Antibody Fv design against a Cytophagales histidine kinase

The target is a histidine kinase from Cytophagales, possibly a single domain of it: MVDVLYVEDNPNDADIFSRLIRKLNRPITYTVISSGSEAIEYLTGKGRYEQQRTVLPKLVLMDLNLDGVSGFDVVEQARALERTRHIPIVAFSTSDNPNDIKSAYDAGINAYVVKPGSYQETGDVLEKLCDFWLGNNTRTDYK

The starting Fv, with residues numbered sequentially along each chain: VH: EVQLEQSGAELMKPGASVKISCKATGYTSDFYDIEWIKQRPGHSLEWIGEIEADSGKTYYNEKVKGKVTFTADASSNTAYMQLSSLTSEDSAVYYCARDHSGKSYWGQGTTLTVSS VL: DIELTQSPATLSVTPGDSVSLSCRASQSVGNNLHWYQQKSHESPRLLIKYASTLLSGIPSRFSGSGSGTDFTLSINSVETEDFGVYFCQQMLSLPITFGGGTKLDIK

In silico complex, binder last:
């Protein structure tokens, strides 16, 4: 079972996530994917994942600012598919631009979190995200 | 470019204490965590722990609890590891390391020899 | 603690050979498995992050694969500068742990 899929093409932000997640008071399994095209393949079970049994994540943490296939496109693709339509998707972005936030909600995210400016604040936010989406949130099973 | 420069080799007697430094140079505004790693001759790498440079918060491998203390001086971009009550089992090369921009930077290593 | 078991302990090859190095985790680490190279008298050098992501500046003859508990580092057409020791590392949970290493030796 994969708890979190983090889609992030900035290697420093991916490393910060990995360091902070392993410091939480609960064990959390995760996969980091660095491109929107690979994220779509993972979620759809296509392309490089076609010969694997893909395990859908409990939560997708999505950086919307990806090179190539955008995070908006990944969200829209996930919402179009019966298999992934109900997976919680939380945008995790440096942008606080109201137009970006609105566009993300229109694409189908469940929540929008602006990346904090400090390592410590990022750790606090990640703990809250994991507590709610992995602990309190009730998910559907897709078959 | 980030570089990690460690203090020089140490020859110590059993029971003594030693403090190894790790100074970061270059652009360091993204300086978050410093890892400390031990490598005895012919052995693999052993994670000792880490210190968060901005908060001073520390995380230790349980195997070294009571042996090791991490500190940091943000004004000089220097992290320190103190080893106490030295034994021959502490003879090793000690590395500091950190991530920056998706890369992992390692100090040159500090050789500690504990000899009676 | 998550134990990483590397095999073989030593691999003797001729330059130009292709090789695969194995790392097995005692429990699933997802894709949180990283590969380092250490040459004699040098600090470890990160080659691959997240099982398969090759770092900038690392030759394309290196590749990584696997997820969960079974991981492979592959070197296509070994060159003389590739000899040394290779370590896998997990960063999923504390304590961070390393494998015992695979020494890549000239035959």
């Amino acid at each position: 079972m994969v708890d979190v899929l983090y889609v992030e093409d900035n290697p420093n932000d991916a490393d910060i996530f990995s360091r902070l997640i392993r410091k939480l008071n609960r064990p959390i399994t995760y996969t980091v994917i660095s491109s929107g095209s690979e994220a779509i393949e993972y979620l759809t079970g296509k392309g490089r994942y076609e010969q694997q049994r893909t395990v859908l994540p409990k939560l997708v943490l999505m950086d919307l600012n990806l090179d190539g296939v955008s995070g908006f496109d990944v969200v829209e693709q996930a919402r179009a598919l019966e298999r992934t339509r109900h997976i919680p998707i939380v945008a995790f972005s440096t942008s606080d631009n109201p137009n970006d936030i609105k566009s993300a909600y229109d694409a189908g995210i469940n929540a929008y979190v602006v990346k904090p400016g400090s390592y410590q604040e990022t750790g606090d936010v990640l703990e809250k995200l994991c507590d709610f989406w992995l602990g309190n949130n009730t998910r559907t099973d897709y078959k | 470019e980030v570089q990690l420069e460690q203090s020089g080799a140490e020859l110590m007697k059993p029971g003594a204490s030693v403090k190894i430094s790790c100074k970061a140079t270059g652009y360091t505004s993204d300086f978050y965590d410093i890892e400390w790693i031990k490598q005895r001759p012919g052995h693999s790498l052993e994670w000792i722990g880490e210190i968060e440079a901005d908060s001073g918060k520390t995380y230790y491998n349980e195997k070294v609890k009571g042996k090791v203390t991490f500190t940091a001086d943000a004004s000089s971009n220097t992290a320190y590891m103190q080893l106490s009550s030295l034994t021959s089992e502490d003879s090793a090369v000690y590395y500091c390391a950190r991530d920056h921009s998706g890369k992992s930077y390692w100090g040159q290593g500090t050789t500690l020899t504990v000899s009676s | 603690d998550i134990e990483l078991t590397q095999s073989p302990a030593t691999l003797s090859v001729t330059p130009g050979d292709s090789v695969s190095l194995s790392c097995r985790a005692s429990q699933s680490v997802g894709n949180n498995l990283h590969w380092y190279q250490q040459k004699s008298h040098e600090s470890p050098r990160l080659l691959i992050k997240y099982a398969s992501t090759l770092l900038s500046g690392i030759p394309s003859r290196f590749s990584g694969s696997g997820s969960g508990t079974d991981f492979t580092l592959s070197i296509n057409s070994v060159e003389t500068e590739d000899f040394g020791v290779y370590f896998c590392q997990q960063m999923l949970s504390l304590p961070i742990t390393f494998g015992g290493g695979t020494k890549l030796d000239i035959k």

Nothing here is measured experimentally; all structures and binding effects are computational predictions.

The first trial takes the starting design as its parent and makes light-chain G30->S/K49->Y. G30, in CDR-L1, only grazes target Y30, while the framework residue K49 forms a salt bridge with target D15. The pair is predicted to make the binder less sticky toward the target, and the parent stays. S30 hydrogen-bonds to the backbone of target Y30, Y49 rests on target P11, and light-chain T53 gains a hydrogen bond to target S34. However, the bridge to D15 is gone, as is the one from heavy-chain D99 to target R19. The new neutral contacts may not make up for the lost charge pairs, though neither change is tested alone.

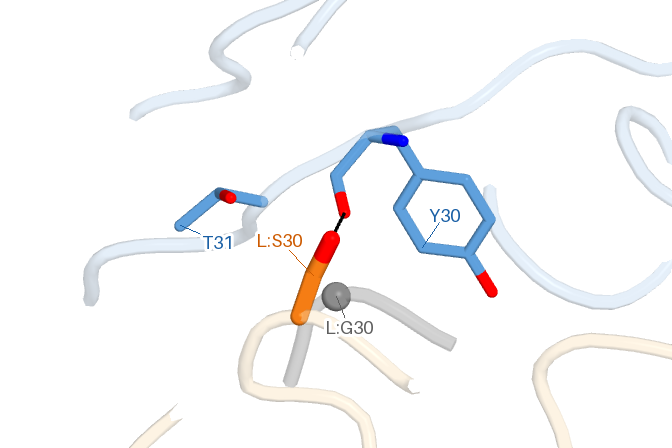
Light-chain G30->S near target Y30 and T31, with the old side chain in gray, the new one in orange and target residues in blue. In every panel, a dashed line is a polar contact in that particular model; only those that persist from model to model count as bonds in the text.

The next trial is heavy-chain D33->I/S101->L. D33, in CDR-H1, lies against target R19, forms salt bridges with R19 and K23, and hydrogen-bonds to target Y119. S101, in CDR-H3, brushes target P11 and N12. Predicted binding is weaker than the parent's, and both changes are dropped. The variant has no reliable modelled pose, so its contacts cannot be read. Isoleucine can neither pair with a charge nor hydrogen-bond through its side chain, which makes the loss of D33 a plausible cause, but L101 may contribute.

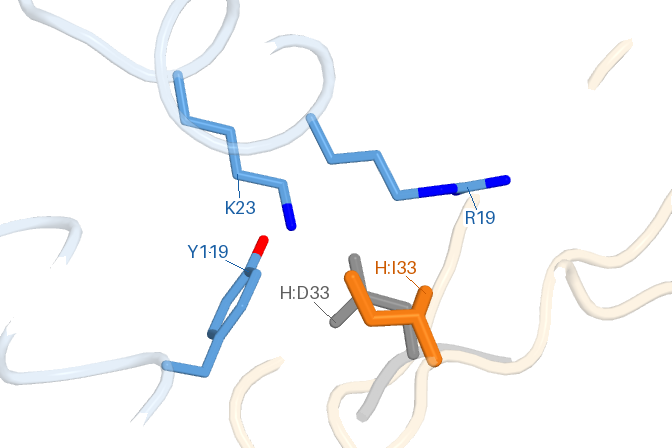
Heavy-chain D33->I, shown with target R19, K23 and Y119.

Heavy-chain E52->D is then combined with light-chain L94->K. E52, in CDR-H2, pairs with target K23, and L94, in CDR-L3, packs against target R22. The computed verdict is that binding worsens, so the parent is kept. The shorter D52 still reaches K23, but heavy-chain E50 loses its own bridge to that lysine, and K94 hardly meets R22. Replacing a nonpolar contact with a positive charge beside an arginine is a likely liability, although the shortened acid could share the blame.

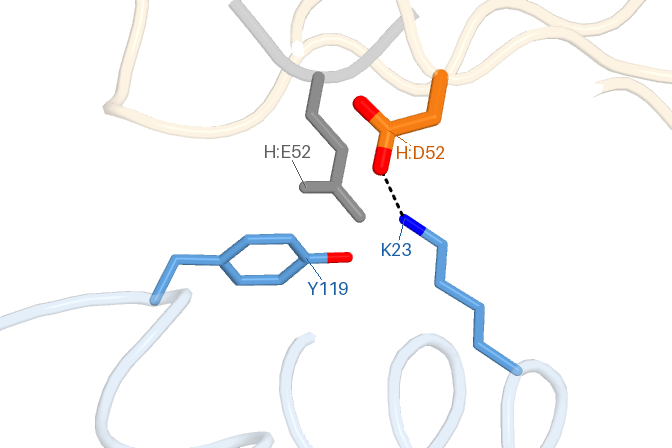
Heavy-chain E52->D, shown with target K23 and Y119.

Another trial pairs heavy-chain D99->S with light-chain K49->H. D99, in CDR-H3, bridges to target R19 but also sits near the like-charged target D15, the partner of K49. With these changes, predicted affinity holds about level, and neither is adopted. S99 makes only glancing contact with target D15 and R19, H49 does the same with target P11 and D15, and heavy-chain E35 loses its bridge to target R22. Relief of the repulsion between the two aspartates may offset the lost attractions.

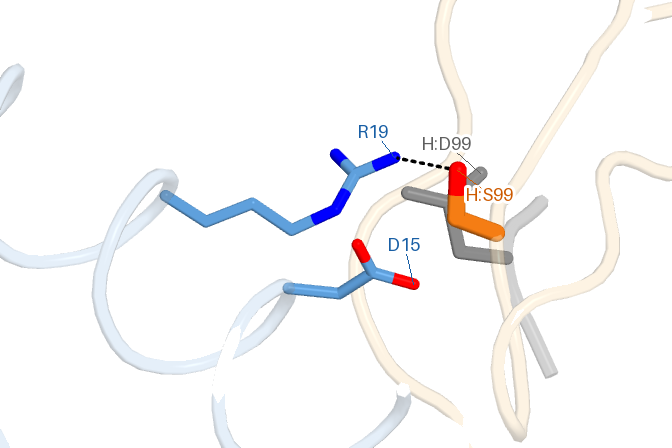
Heavy-chain D99->S, shown with target D15 and R19.

Heavy-chain F31->Y alters a CDR-H1 residue that has no consistent contact with the target. The modelled binder is about as sticky as before, and the parent stands. Y31 now packs against target I16 and Y119. The contacts do not explain why this added packing brings no clear gain.

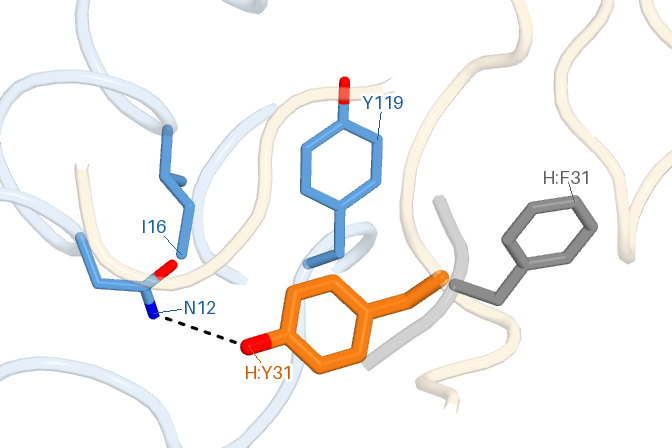
Heavy-chain F31->Y near target N12, I16 and Y119, with the old binder laid onto the new pose.

Light-chain N32->W replaces a CDR-L1 asparagine that packs against target Y30 and hydrogen-bonds to both its side chain and its backbone. This variant's predicted binding is far weaker than the parent's, and it is discarded. No dependable pose emerges. Probably the bulky indole cannot fit where a small amide meets the edge of a target strand, nor reproduce its hydrogen bonds.

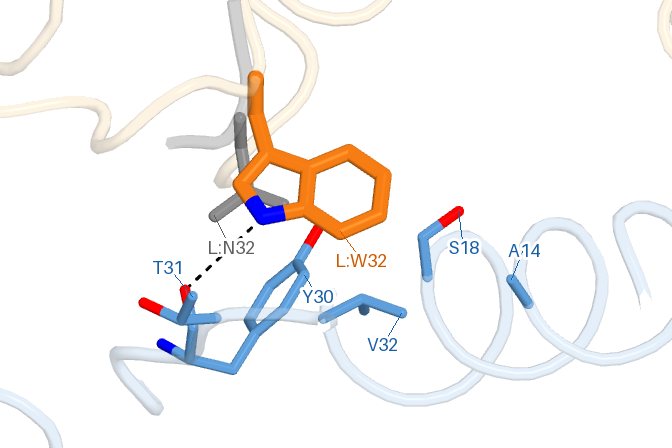
Light-chain N32->W, shown with target A14, S18, Y30, T31 and V32.

The following trial makes heavy-chain S55->G/D99->H. S55, in CDR-H2, has no lasting target contact, and D99 lies between its partner, target R19, and the repelling target D15. Binding is computed to stay roughly steady, leaving the parent in place. G55 makes no regular contact either, H99 only skims R19, and the backbone of heavy-chain S101 gains a hydrogen bond to D15. As with serine at position 99, removing the acid gives up an attraction and a repulsion together, and the two may roughly cancel.

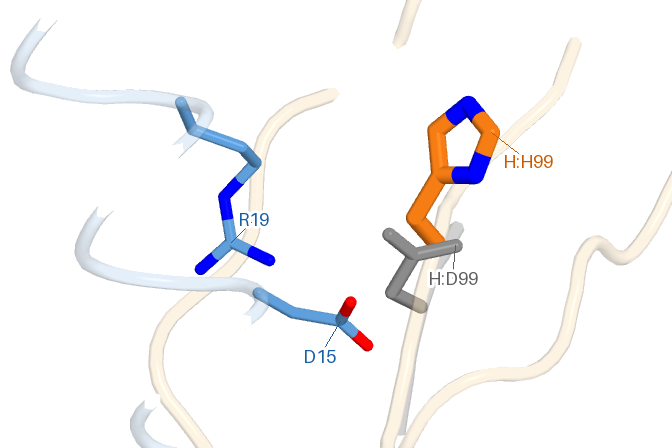
Heavy-chain D99->H, shown with target D15 and R19.

Light-chain L92->D/L94->E puts two acids into CDR-L3, where L92 packs against target Y30 and L94 against target R22. Predicted affinity falls, and the leucines are retained. D92 merely brushes target R22, I28, T29 and Y30, and E94 just reaches target K23. Neither forms a salt bridge, and heavy-chain E35 loses its bridge to R22. Despite the positive charges nearby, these positions seem more useful for nonpolar packing, which fits the earlier result with lysine at 94.

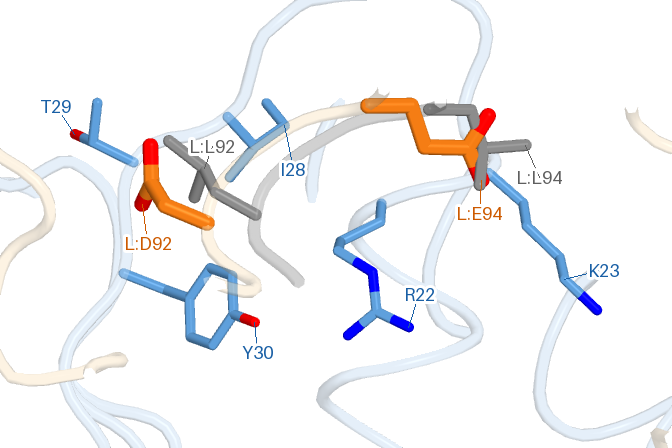
Light-chain L92->D/L94->E, shown with target R22, K23, I28, T29 and Y30.

Heavy-chain S55->D returns to the CDR-H2 serine that has no steady partner on the target. The change leaves predicted stickiness about where it was and is not carried forward. D55 barely reaches target Q120, and the bridge from heavy-chain D99 to target R19 disappears. Position 55 appears too peripheral to matter much, and that bridge again looks dispensable.

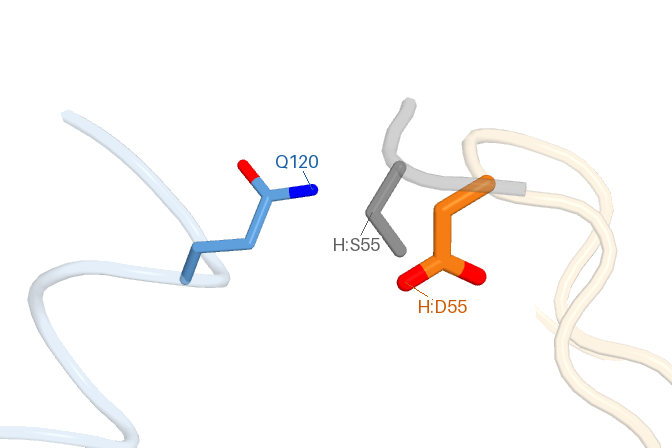
Heavy-chain S55->D, shown with target Q120.

Heavy-chain F31->Y is tried again, now with light-chain G30->A. In the parent, F31 makes no consistent contact and G30 only grazes target Y30. Modelled binding is stronger than the parent's, and this variant becomes the new parent. Y31 again packs against target I16 and Y119, while A30 lightly touches target T29, Y30 and T31. Since the tyrosine alone makes little difference, the gain appears to need the alanine, by itself or in combination. Its methyl group may fill a little space along the target strand or steady CDR-L1 by removing a flexible glycine.

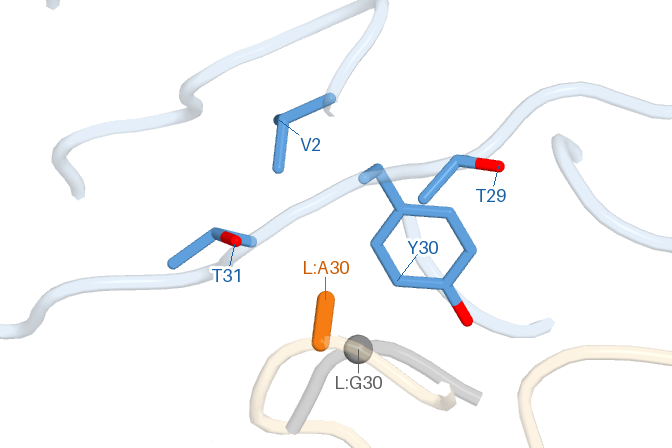
Light-chain G30->A, shown with target V2, T29, Y30 and T31.

On that parent comes light-chain M91->E/L94->I, both in CDR-L3. M91 has slight contact with target R22 and Y30, and L94 packs against R22. The computed verdict is improved binding, and both changes are carried forward. E91 still touches R22 and Y30 only lightly, I94 keeps the packing on R22, and light-chain I96 now joins it. Light-chain N32 loses its hydrogen bond to the target Y30 backbone. An acid near the arginine's charged tip and nonpolar groups along its stem plausibly suit this site, but the credit cannot be divided between the changes.

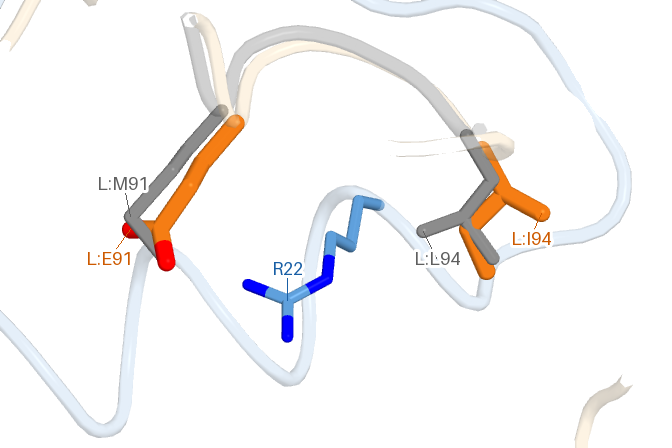
Light-chain M91->E/L94->I, shown with target R22.

The next pairing is heavy-chain Y32->F with light-chain I96->K. Y32, in CDR-H1, has no regular target contact, while I96, in CDR-L3, lies against target R22. Predicted affinity falls sharply, and the parent is unchanged. F32 also stays clear of the target. K96 still packs on R22 but brings a positive charge close to both it and target R19. Heavy-chain E35 and E50 lose their bridges to R22, while the backbone of light-chain E91 gains a hydrogen bond to it. The lysine is the likelier culprit, repelling the arginines and perhaps competing for their acidic partners, though it is not tested alone.

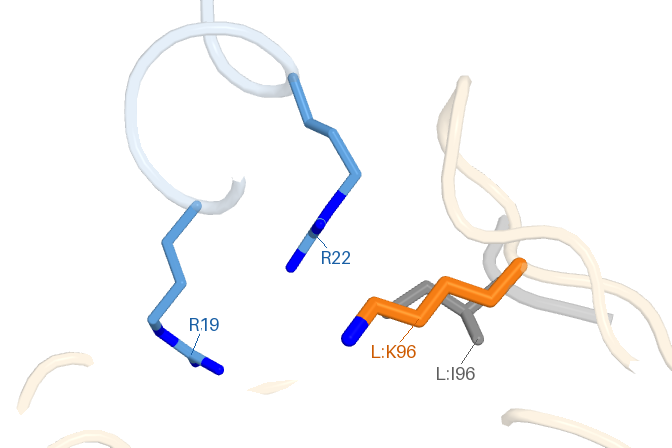
Light-chain I96->K, shown with target R19 and R22.

Heavy-chain Y32->N puts a small amide in place of the same non-contacting tyrosine. The binder is predicted to become stickier, and this variant takes over as the parent. N32 makes no steady contact itself, but heavy-chain D30 gains a hydrogen bond to target N12, and heavy-chain D33 now packs against target Y119. The effect is probably indirect, with the smaller side chain letting CDR-H1 settle against the target.

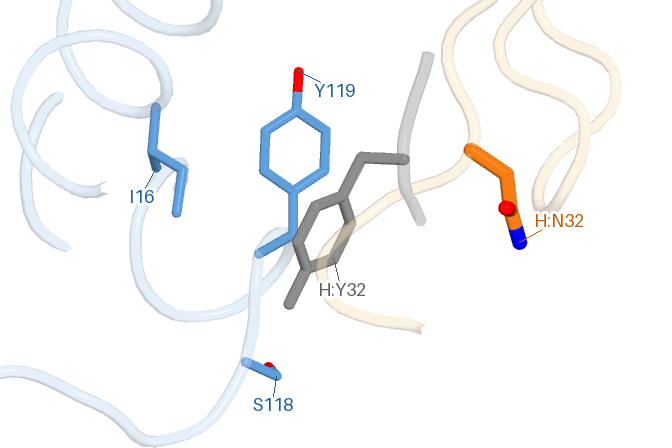
Heavy-chain Y32->N, shown with target I16, S118 and Y119.

Heavy-chain H100->F changes a CDR-H3 residue that just brushes target N12. Predicted binding is on par with the parent's, and the histidine stays. F100 finds no consistent contact, and the hydrogen bond from heavy-chain D30 to target N12 is lost. The phenyl ring apparently has no target surface to pack against.

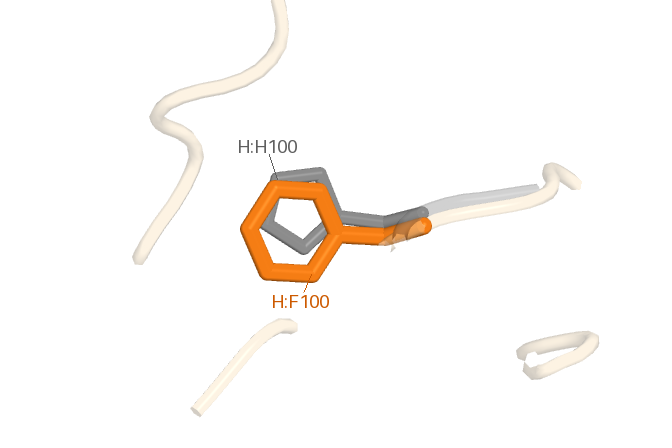
Heavy-chain H100->F, with no target residue close enough to be drawn.

The best design overall carries heavy-chain F31->Y/Y32->N and light-chain G30->A/M91->E/L94->I. It is predicted to bind far better than the start, with a confidently modelled interface in which light-chain E91 forms a salt bridge with target R22.

Its sequence is: VH: EVQLEQSGAELMKPGASVKISCKATGYTSDYNDIEWIKQRPGHSLEWIGEIEADSGKTYYNEKVKGKVTFTADASSNTAYMQLSSLTSEDSAVYYCARDHSGKSYWGQGTTLTVSS VL: DIELTQSPATLSVTPGDSVSLSCRASQSVANNLHWYQQKSHESPRLLIKYASTLLSGIPSRFSGSGSGTDFTLSINSVETEDFGVYFCQQELSIPITFGGGTKLDIK

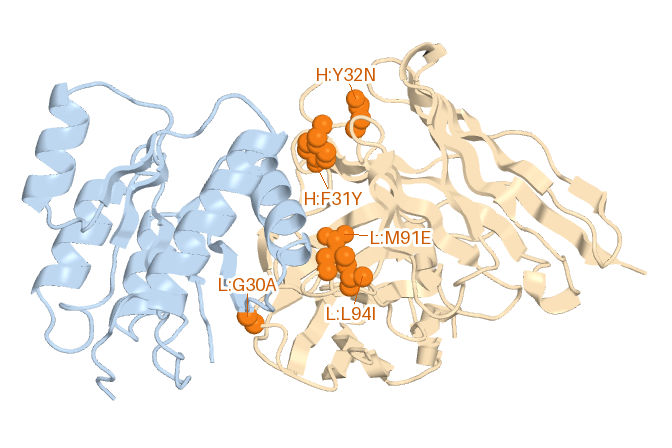
The final complex, with the target in pale blue, the binder in pale orange and the side chains that differ from the start as orange spheres.

The predictions favor a binder that meets the target's basic helical patch of R19, R22 and K23 with acids at heavy-chain 33, 35, 50 and 52 and light-chain 91. Nonpolar side chains complete that site, with light-chain I94 and I96 against R22 and heavy-chain Y59 against K23. Along the target strand from T29 to V32, they favor light-chain A30, the hydrogen-bonding amides N31 and N32, and packing from L92 and Y50. Light-chain K49 pairs with target D15, though this bridge may be replaceable. In CDR-H1, heavy-chain Y31 covers target I16 and Y119, and the small N32 seems to help D30 reach target N12. Heavy-chain 55, 99 and 100 tolerate the replacements tried, without clear gain.

The clearest thing to avoid is bulk at light-chain 32. Judging from paired changes, the predictions also disfavor positive charge at light-chain 94 or 96, acids in place of the packing residues at light-chain 92 and 94, and a nonpolar replacement for heavy-chain D33.